A glutamine sits in a loop at the heart of this binding site, offering both a hydrogen-bond donor and an acceptor beside a stretch of nonpolar surface. It belongs to the target, a helix-turn-helix transcriptional regulator from Micrococcaceae.

Target sequence: MRLKNRDLLRAMVIVQEDVDTARKTGRPIPASKTPQRALADRAGVTGGFINHLTSGRRKSCEPRTAERISEALQIPLDVLFDSDETHGRSKKVSPKK

The binder is a nanobody, which starts as: QVQLVEYGGGSVQAGGYLRLSCVASGSIGSINSAGWYRQAPGKERELVASIYNNGVIFYADSVKGRFTISRDNAKNTVYLQMNSLKPEDTAVYYCAANFRGNRSTWYWGQGTQVTVSS

Predicted complex (target, then binder):
């Protein structure tokens, strides 16, 4: 599955910019952000893999990895990752019945 | 059966404000995480704001300082206060939530249209 919103991923995961800003300003890293190692452990990948996704060096991952990342971050899968357009979830209709 | 319903959409001039509500109903229990998403014509759905069970809040940069997400657990309701609206905020706004009984399952509302005229 292709990462379609790298900026959103970076907003939810601690990146080097956050660490540098916290040191410079004395302000804490936002509580909404997840450490890269914690996300990597939840997703069953290395910290380097998560770093490559947040940096843009990697643009895709296996469907199961995408599911685990999305669950760990509590973001719907189809918001963060590109599903196949033939199975797209671009809209949800209300339950019928 | 779980149902999410959005209220409060409409048309407004730039600089105006709207308040969206998302009401969860059914035998569902408590909201775990919830968020507001929007989709403009020809664009992908994007996260606008989310609120987590622990009270942590996220805002997209495009809405920071203008929009406020909140929740009322007693009513199983999530709100989005939208101030200083701009034409680029024009979209269908969707509520999405998961629930404490099954955090792997996301429910979506049908969406409510927000239109901001210059």
């Amino acid at each position: 599955m292709r990462l379609k919103n790298r900026d959103l991923l970076r907003a939810m995961v601690i990146v080097q910019e956050d660490v540098d800003t916290a040191r410079k300003t004395g302000r804490p890293i936002p509580a909404s952000k997840t450490p890269q190692r914690a996300l990597a452990d939840r997703a069953g990948v290395t910290g380097g893999f998560i770093n490559h996704l947040t940096s843009g060096r990697r643009k895709s991952c296996e469907p199961r990895t995408a599911e685990r990342i999305s669950e760990a971050l509590q973001i719907p899968l189809d918001v963060l990752f590109d599903s196949d357009e033939t199975h797209g979830r671009s809209k949800k209709v209300s339950p019928k019945k | 059966q779980v149902q999410l319903v959005e209220y409060g959409g409409g048309s407004v001039q730039a600089g105006g404000y709207l308040r969206l509500s998302c009401v969860a109903s059914g035998s569902i229990g408590s909201i775990n995480s919830a968020g507001w998403y929007r989709q403009a014509p020809g664009k992908e759905r994007e996260l606008v704001a989310s609120i987590y069970n622990n009270g942590v809040i996220f805002y997209a940069d495009s809405v920071k300082g203008r929009f406020t997400i909140s929740r009322d657990n007693a009513k199983n309701t999530v709100y989005l206060q939208m101030n200083s609206l701009k034409p680029e905020d024009t979209a269908v706004y969707y509520c999405a939530a998961n629930f404490r009984g099954n955090r792997s399952t996301w429910y979506w509302g049908q969406g409510t249209q927000v239109t901001v005229s210059s």

Binding is judged from predicted structures, so structures and outcomes alike are computed, not measured. Residues are numbered sequentially along each chain, and substitutions are always in the binder.

At the start, binder N32 and N98 hydrogen-bond to that glutamine, Q74. Binder L47, Y52 and F58 cover a helical patch formed by target L8, A11 and M12, while binder Y37, W106 and W108 gather around target P76.

## Candidate 1

N32R + Y52F changes a CDR1 residue hydrogen-bonded to target Q74 and a CDR2 ring lying against target M12 and Q74. Predicted affinity rises sharply, making this the best design so far.

Binder R32 only grazes Q74, while F52 keeps the ring's contacts and adds target S32. The binder shifts, and its N98 loses a hydrogen bond to Q74 as its N53 gains two. That new grip may explain the gain, though neither substitution can be credited alone.

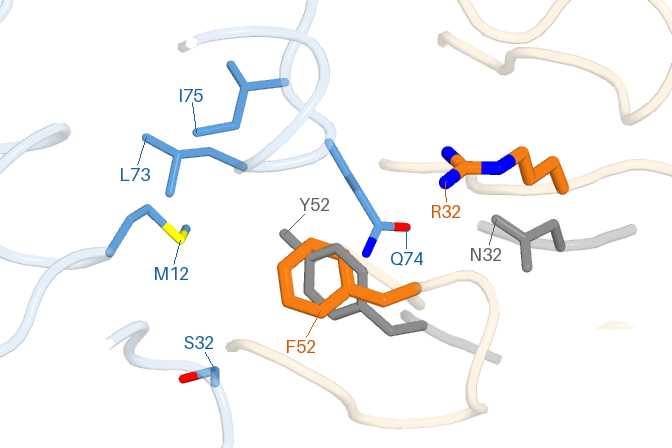
N32R + Y52F near target M12, S32 and Q74, with old side chains gray, new ones orange and target residues blue. In every panel, a dashed line is a polar contact in that particular model; the description keeps to bonds found in a majority of the models.

## Candidate 2

F52K + S104T replaces the ring touching target M12, S32 and Q74, along with a CDR3 serine that has no lasting contact. The pair is predicted to boost binding and is carried forward.

Binder K52 lies against Q74, and T104 brushes target E71. In the shifted pose, binder F58 trades target M12 for L8. These contacts do not readily explain the improvement.

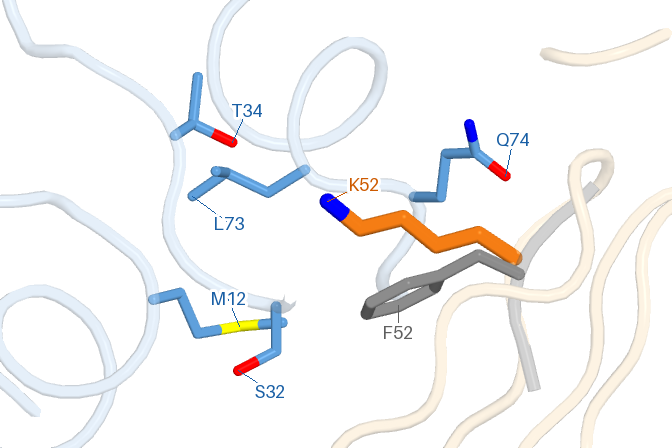
F52K beside target M12, S32, T34 and Q74.

## Candidate 3

S33D + S50Y alters two serines, the first resting on target Q74 and the second just reaching target M12. This is predicted to be strongly deleterious.

The binder can no longer be placed reliably. A partly buried carboxylate or a crowded tyrosine could be responsible.

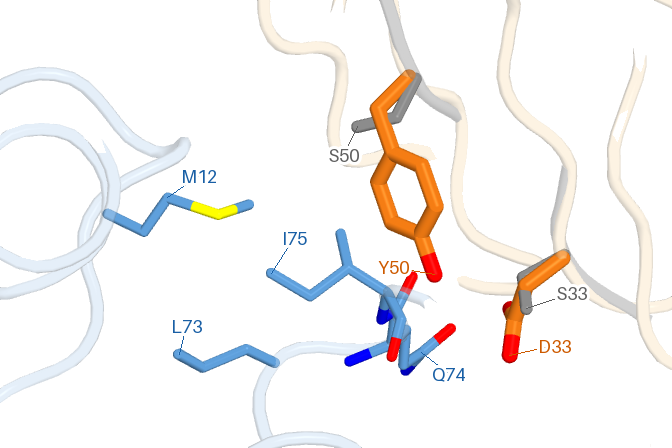
S33D + S50Y laid onto the earlier pose, near target M12 and Q74.

## Candidate 4

K52Y + I57K restores the original tyrosine where lysine meets target Q74, and replaces an isoleucine that skims target S32. Predicted affinity falls relative to candidate 2.

Binder Y52 still touches Q74, but the pose moves and binder N53 loses both hydrogen bonds to it. A new one from binder S33 apparently fails to compensate.

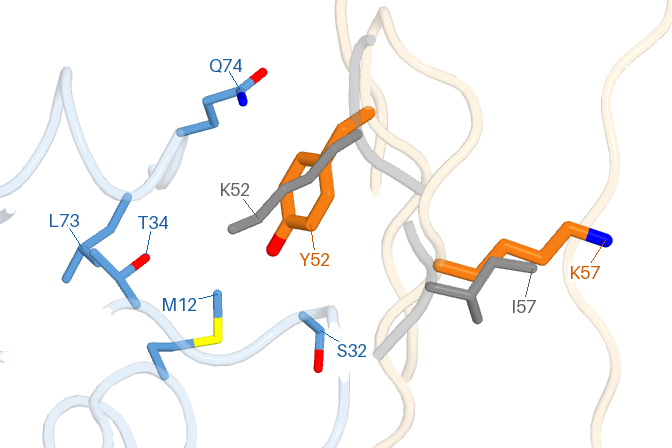
K52Y + I57K with target M12, S32 and Q74.

## Candidate 5

V56L + F58L puts leucines in place of a valine touching target S32 and a ring covering target L8 and A11. The change is predicted to be neutral and is not kept.

Binder L56 adds target A31, L58 moves to target M12, and K52 hydrogen-bonds to the backbone of target S32. Gains along the loop may offset losses on the helix.

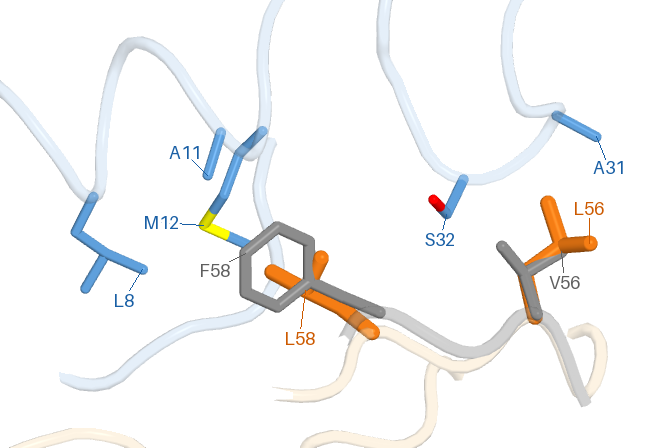
V56L + F58L near target L8, A11, M12, A31 and S32.

## Candidate 6

In S33N + T104N, the outgoing serine sits against target Q74 and the threonine lightly touches target E71. The substitutions are expected to hurt.

Binder N33 and N98 now hydrogen-bond to Q74, while N104 stays marginal. However, the binder shifts, its K52 leaves Q74 and its N53 loses both bonds there. Which residues hold the glutamine seems to matter.

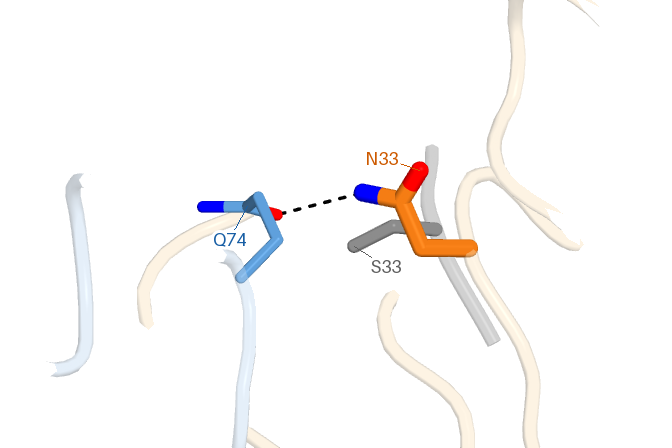
S33N next to target Q74.

## Candidate 7

K52S + W106L shrinks the lysine on target Q74 and the CDR3 tryptophan spanning target Q74, I75 and P76. Predicted affinity falls steeply.

No dependable pose emerges. Leucine probably cannot cover the loop as the broad indole ring does, although losing the lysine may contribute.

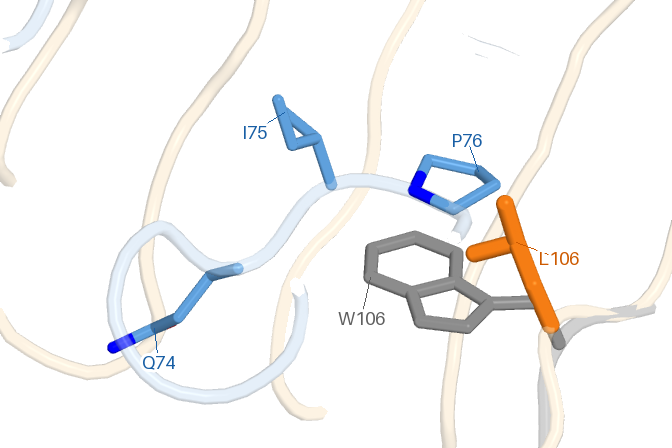
W106L overlaid on the earlier pose, by target Q74, I75 and P76.

## Candidate 8

R32L + Y107L replaces an arginine in faint contact with target Q74 and a tyrosine with no consistent target partner. This is predicted to diminish binding.

Neither leucine engages the target steadily, yet binder S33 gains a hydrogen bond to Q74 and binder F58 reaches target M12. The contacts leave the decline unexplained.

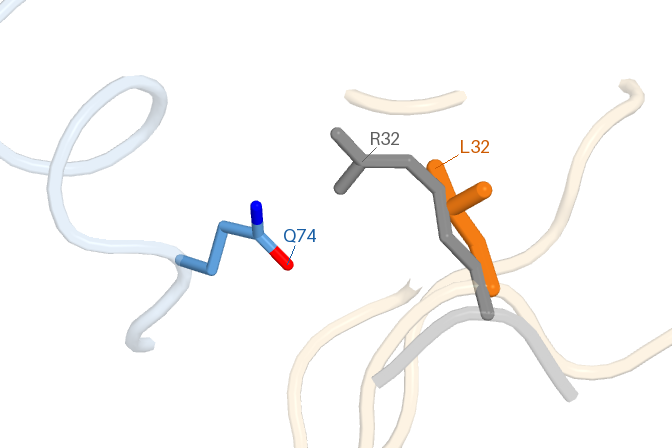
R32L near target Q74.

## Candidate 9

N53D + F58V changes the asparagine hydrogen-bonded to target Q74 and the ring on target L8 and A11. The combination is predicted to be deleterious.

Binder D53 keeps the hydrogen bonds but no longer packs against Q74, and V58 touches target M12 instead. The pose shifts, bringing binder R103 near the like-charged target R42. Reduced helix coverage or the cost of desolvating aspartate may be to blame.

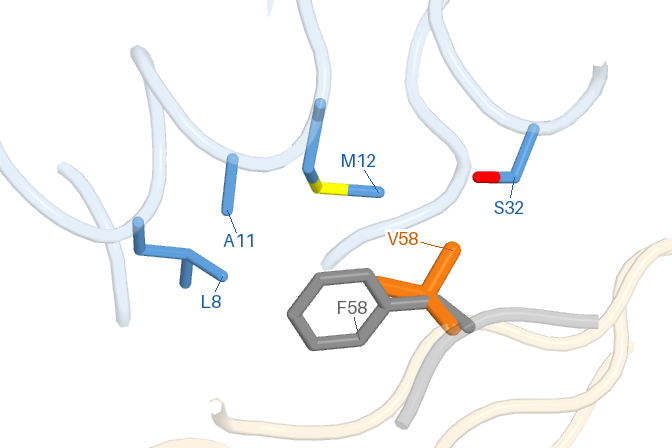
F58V among target L8, A11, M12 and S32.

## Candidate 10

S33F + T104I puts nonpolar side chains where serine meets target Q74 and threonine grazes target E71. This is expected to hurt badly, so candidate 2 remains the best design so far.

The binding pose is uncertain. All three larger replacements for binder S33 accompany losses, suggesting limited room, though none is tested alone.

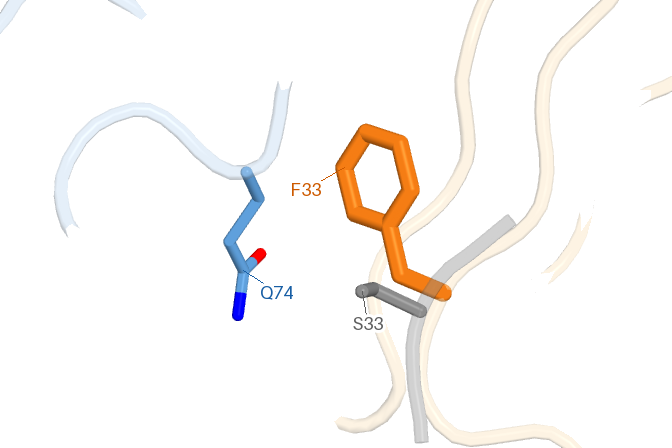
S33F beside target Q74.

## Candidate 11

N53H + I57A swaps the asparagine holding target Q74 and trims the isoleucine at the edge of target S32. Predicted affinity rises, and this becomes the best design so far.

Binder H53 preserves the hydrogen bonds and packing with Q74, while A57 stays peripheral. Binder S33 now hydrogen-bonds to Q74, and F58 adds target M12. The benefit may come from adding these contacts with the grip at position 53 intact.

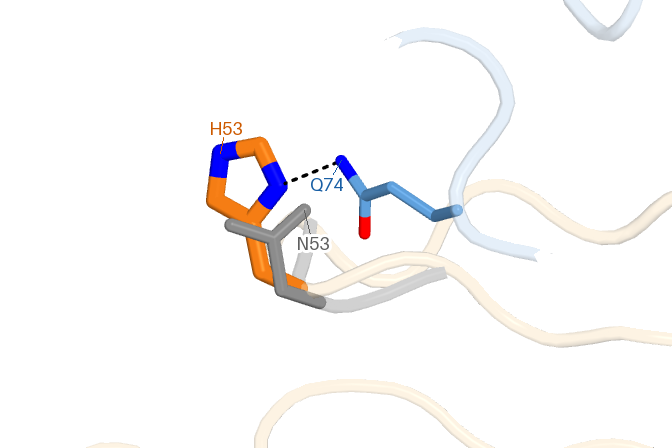
N53H with target Q74.

## Candidate 12

K52F + H53N brings back two earlier residues. In the best design so far, binder K52 hydrogen-bonds to target T34 and leans on target Q74, which binder H53 also holds. Predicted affinity is essentially unchanged, and candidate 11 stays.

Binder F52 contacts target M12, S32 and Q74, and N53 keeps the hydrogen bonds, though binder S33 loses its own. Extra packing plausibly balances the lost polar contacts.

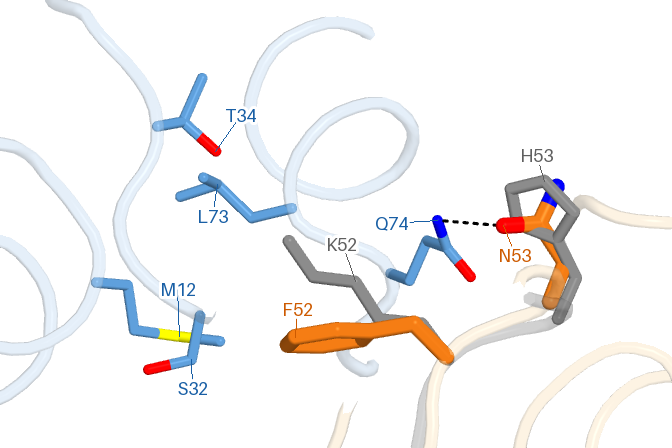
K52F + H53N near target M12, S32, T34 and Q74.

## Candidate 13

A96W + W106M enlarges an alanine that scarcely reaches target P76 and replaces the tryptophan across target Q74, I75 and P76. The pair is predicted to diminish binding greatly.

The complex cannot be modelled with confidence. As in candidate 7, losing the indole is a likely cause, but added bulk at binder position 96 could also disrupt the fit.

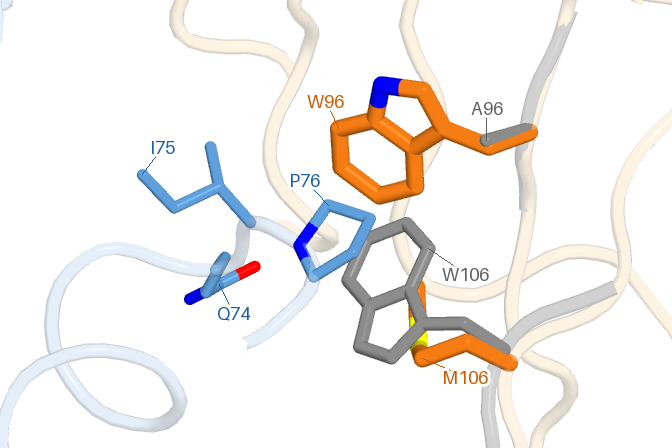
A96W + W106M superimposed on the earlier pose, with target Q74, I75 and P76.

## Candidate 14

H53N + R103H changes the histidine on target Q74 and an arginine that forms a salt bridge with target E71 while sitting near target R42. The result is predicted to be neutral, so neither substitution is adopted.

Binder N53 retains both hydrogen bonds, and H103 hardly reaches E71. Losing an attraction and a repulsion together may roughly cancel out.

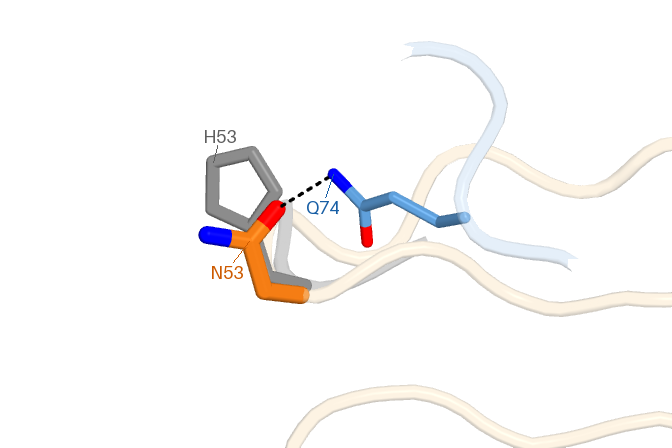
H53N alongside target Q74.

## Candidate 15

K52N + R103N removes two positive charges, the lysine at target T34 and Q74 and the arginine paired with target E71. Predicted affinity falls.

The pose shifts, and binder N103 hydrogen-bonds to E71, but N52 loses T34 and only brushes Q74. Asparagine may be too short at position 52, although the lost salt bridge could also matter.

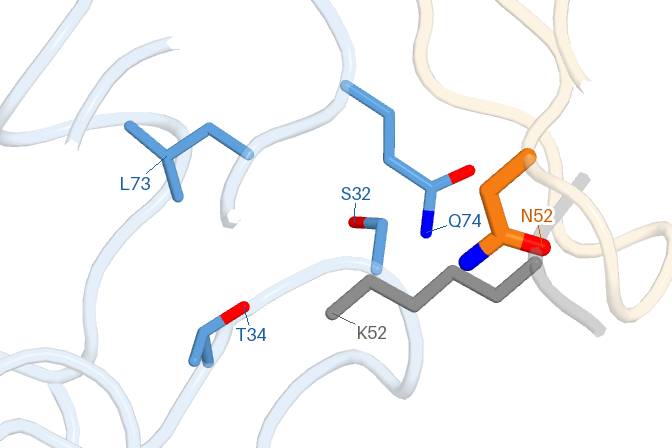
K52N near target S32, T34 and Q74.

## Candidate 16

R32Q + R103A replaces the arginine grazing target Q74 and the one near target E71 and R42. This is expected to hurt.

Binder Q32 makes no lasting contact, and A103 cannot form the salt bridge. Since candidate 14 tolerates losing that bridge and both candidates that replace R32 decline, binder R32 may matter more than its contacts suggest.

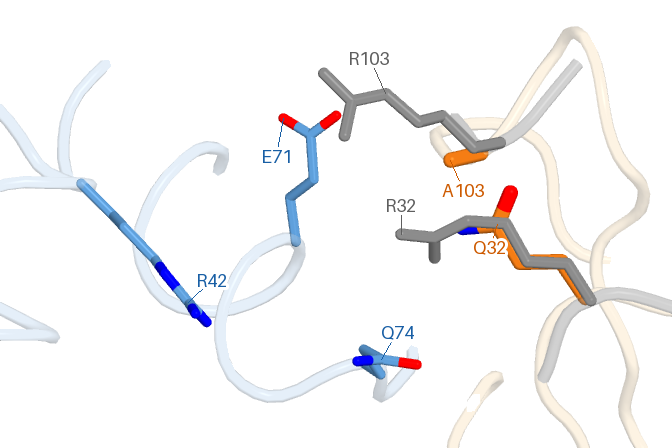
R32Q + R103A with target R42, E71 and Q74.

## What the predictions favor

Candidate 11 is the best design overall, with predicted binding far stronger than at the start and a confidently modelled interface. It carries N32R + Y52K + N53H + I57A + S104T.

Final sequence: QVQLVEYGGGSVQAGGYLRLSCVASGSIGSIRSAGWYRQAPGKERELVASIKHNGVAFYADSVKGRFTISRDNAKNTVYLQMNSLKPEDTAVYYCAANFRGNRTTWYWGQGTQVTVSS

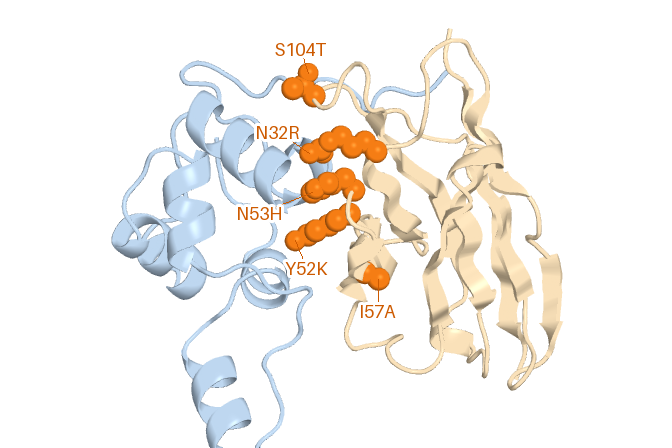
The final complex, with the target pale blue, the binder pale orange and side chains that differ from the start as orange spheres.

The predictions favor a binder that surrounds target Q74, with histidine or asparagine hydrogen-bonding from position 53, a small serine at 33, and lysine or phenylalanine packing from 52. Around this polar center, binder W106 covers target Q74 to P76, binder Y37 and W108 cover target P76 and V79, and binder L47 and F58 supply nonpolar bulk against the helix. Arginine is favored at binder position 32 for unclear reasons, while the salt bridge from binder R103 appears negotiable.

The predictions argue against replacing binder W106, enlarging S33, shortening position 52 to serine or asparagine, or giving up the hydrogen bonds at 53 for others. Because every candidate pairs two substitutions, these preferences for single positions remain inferences.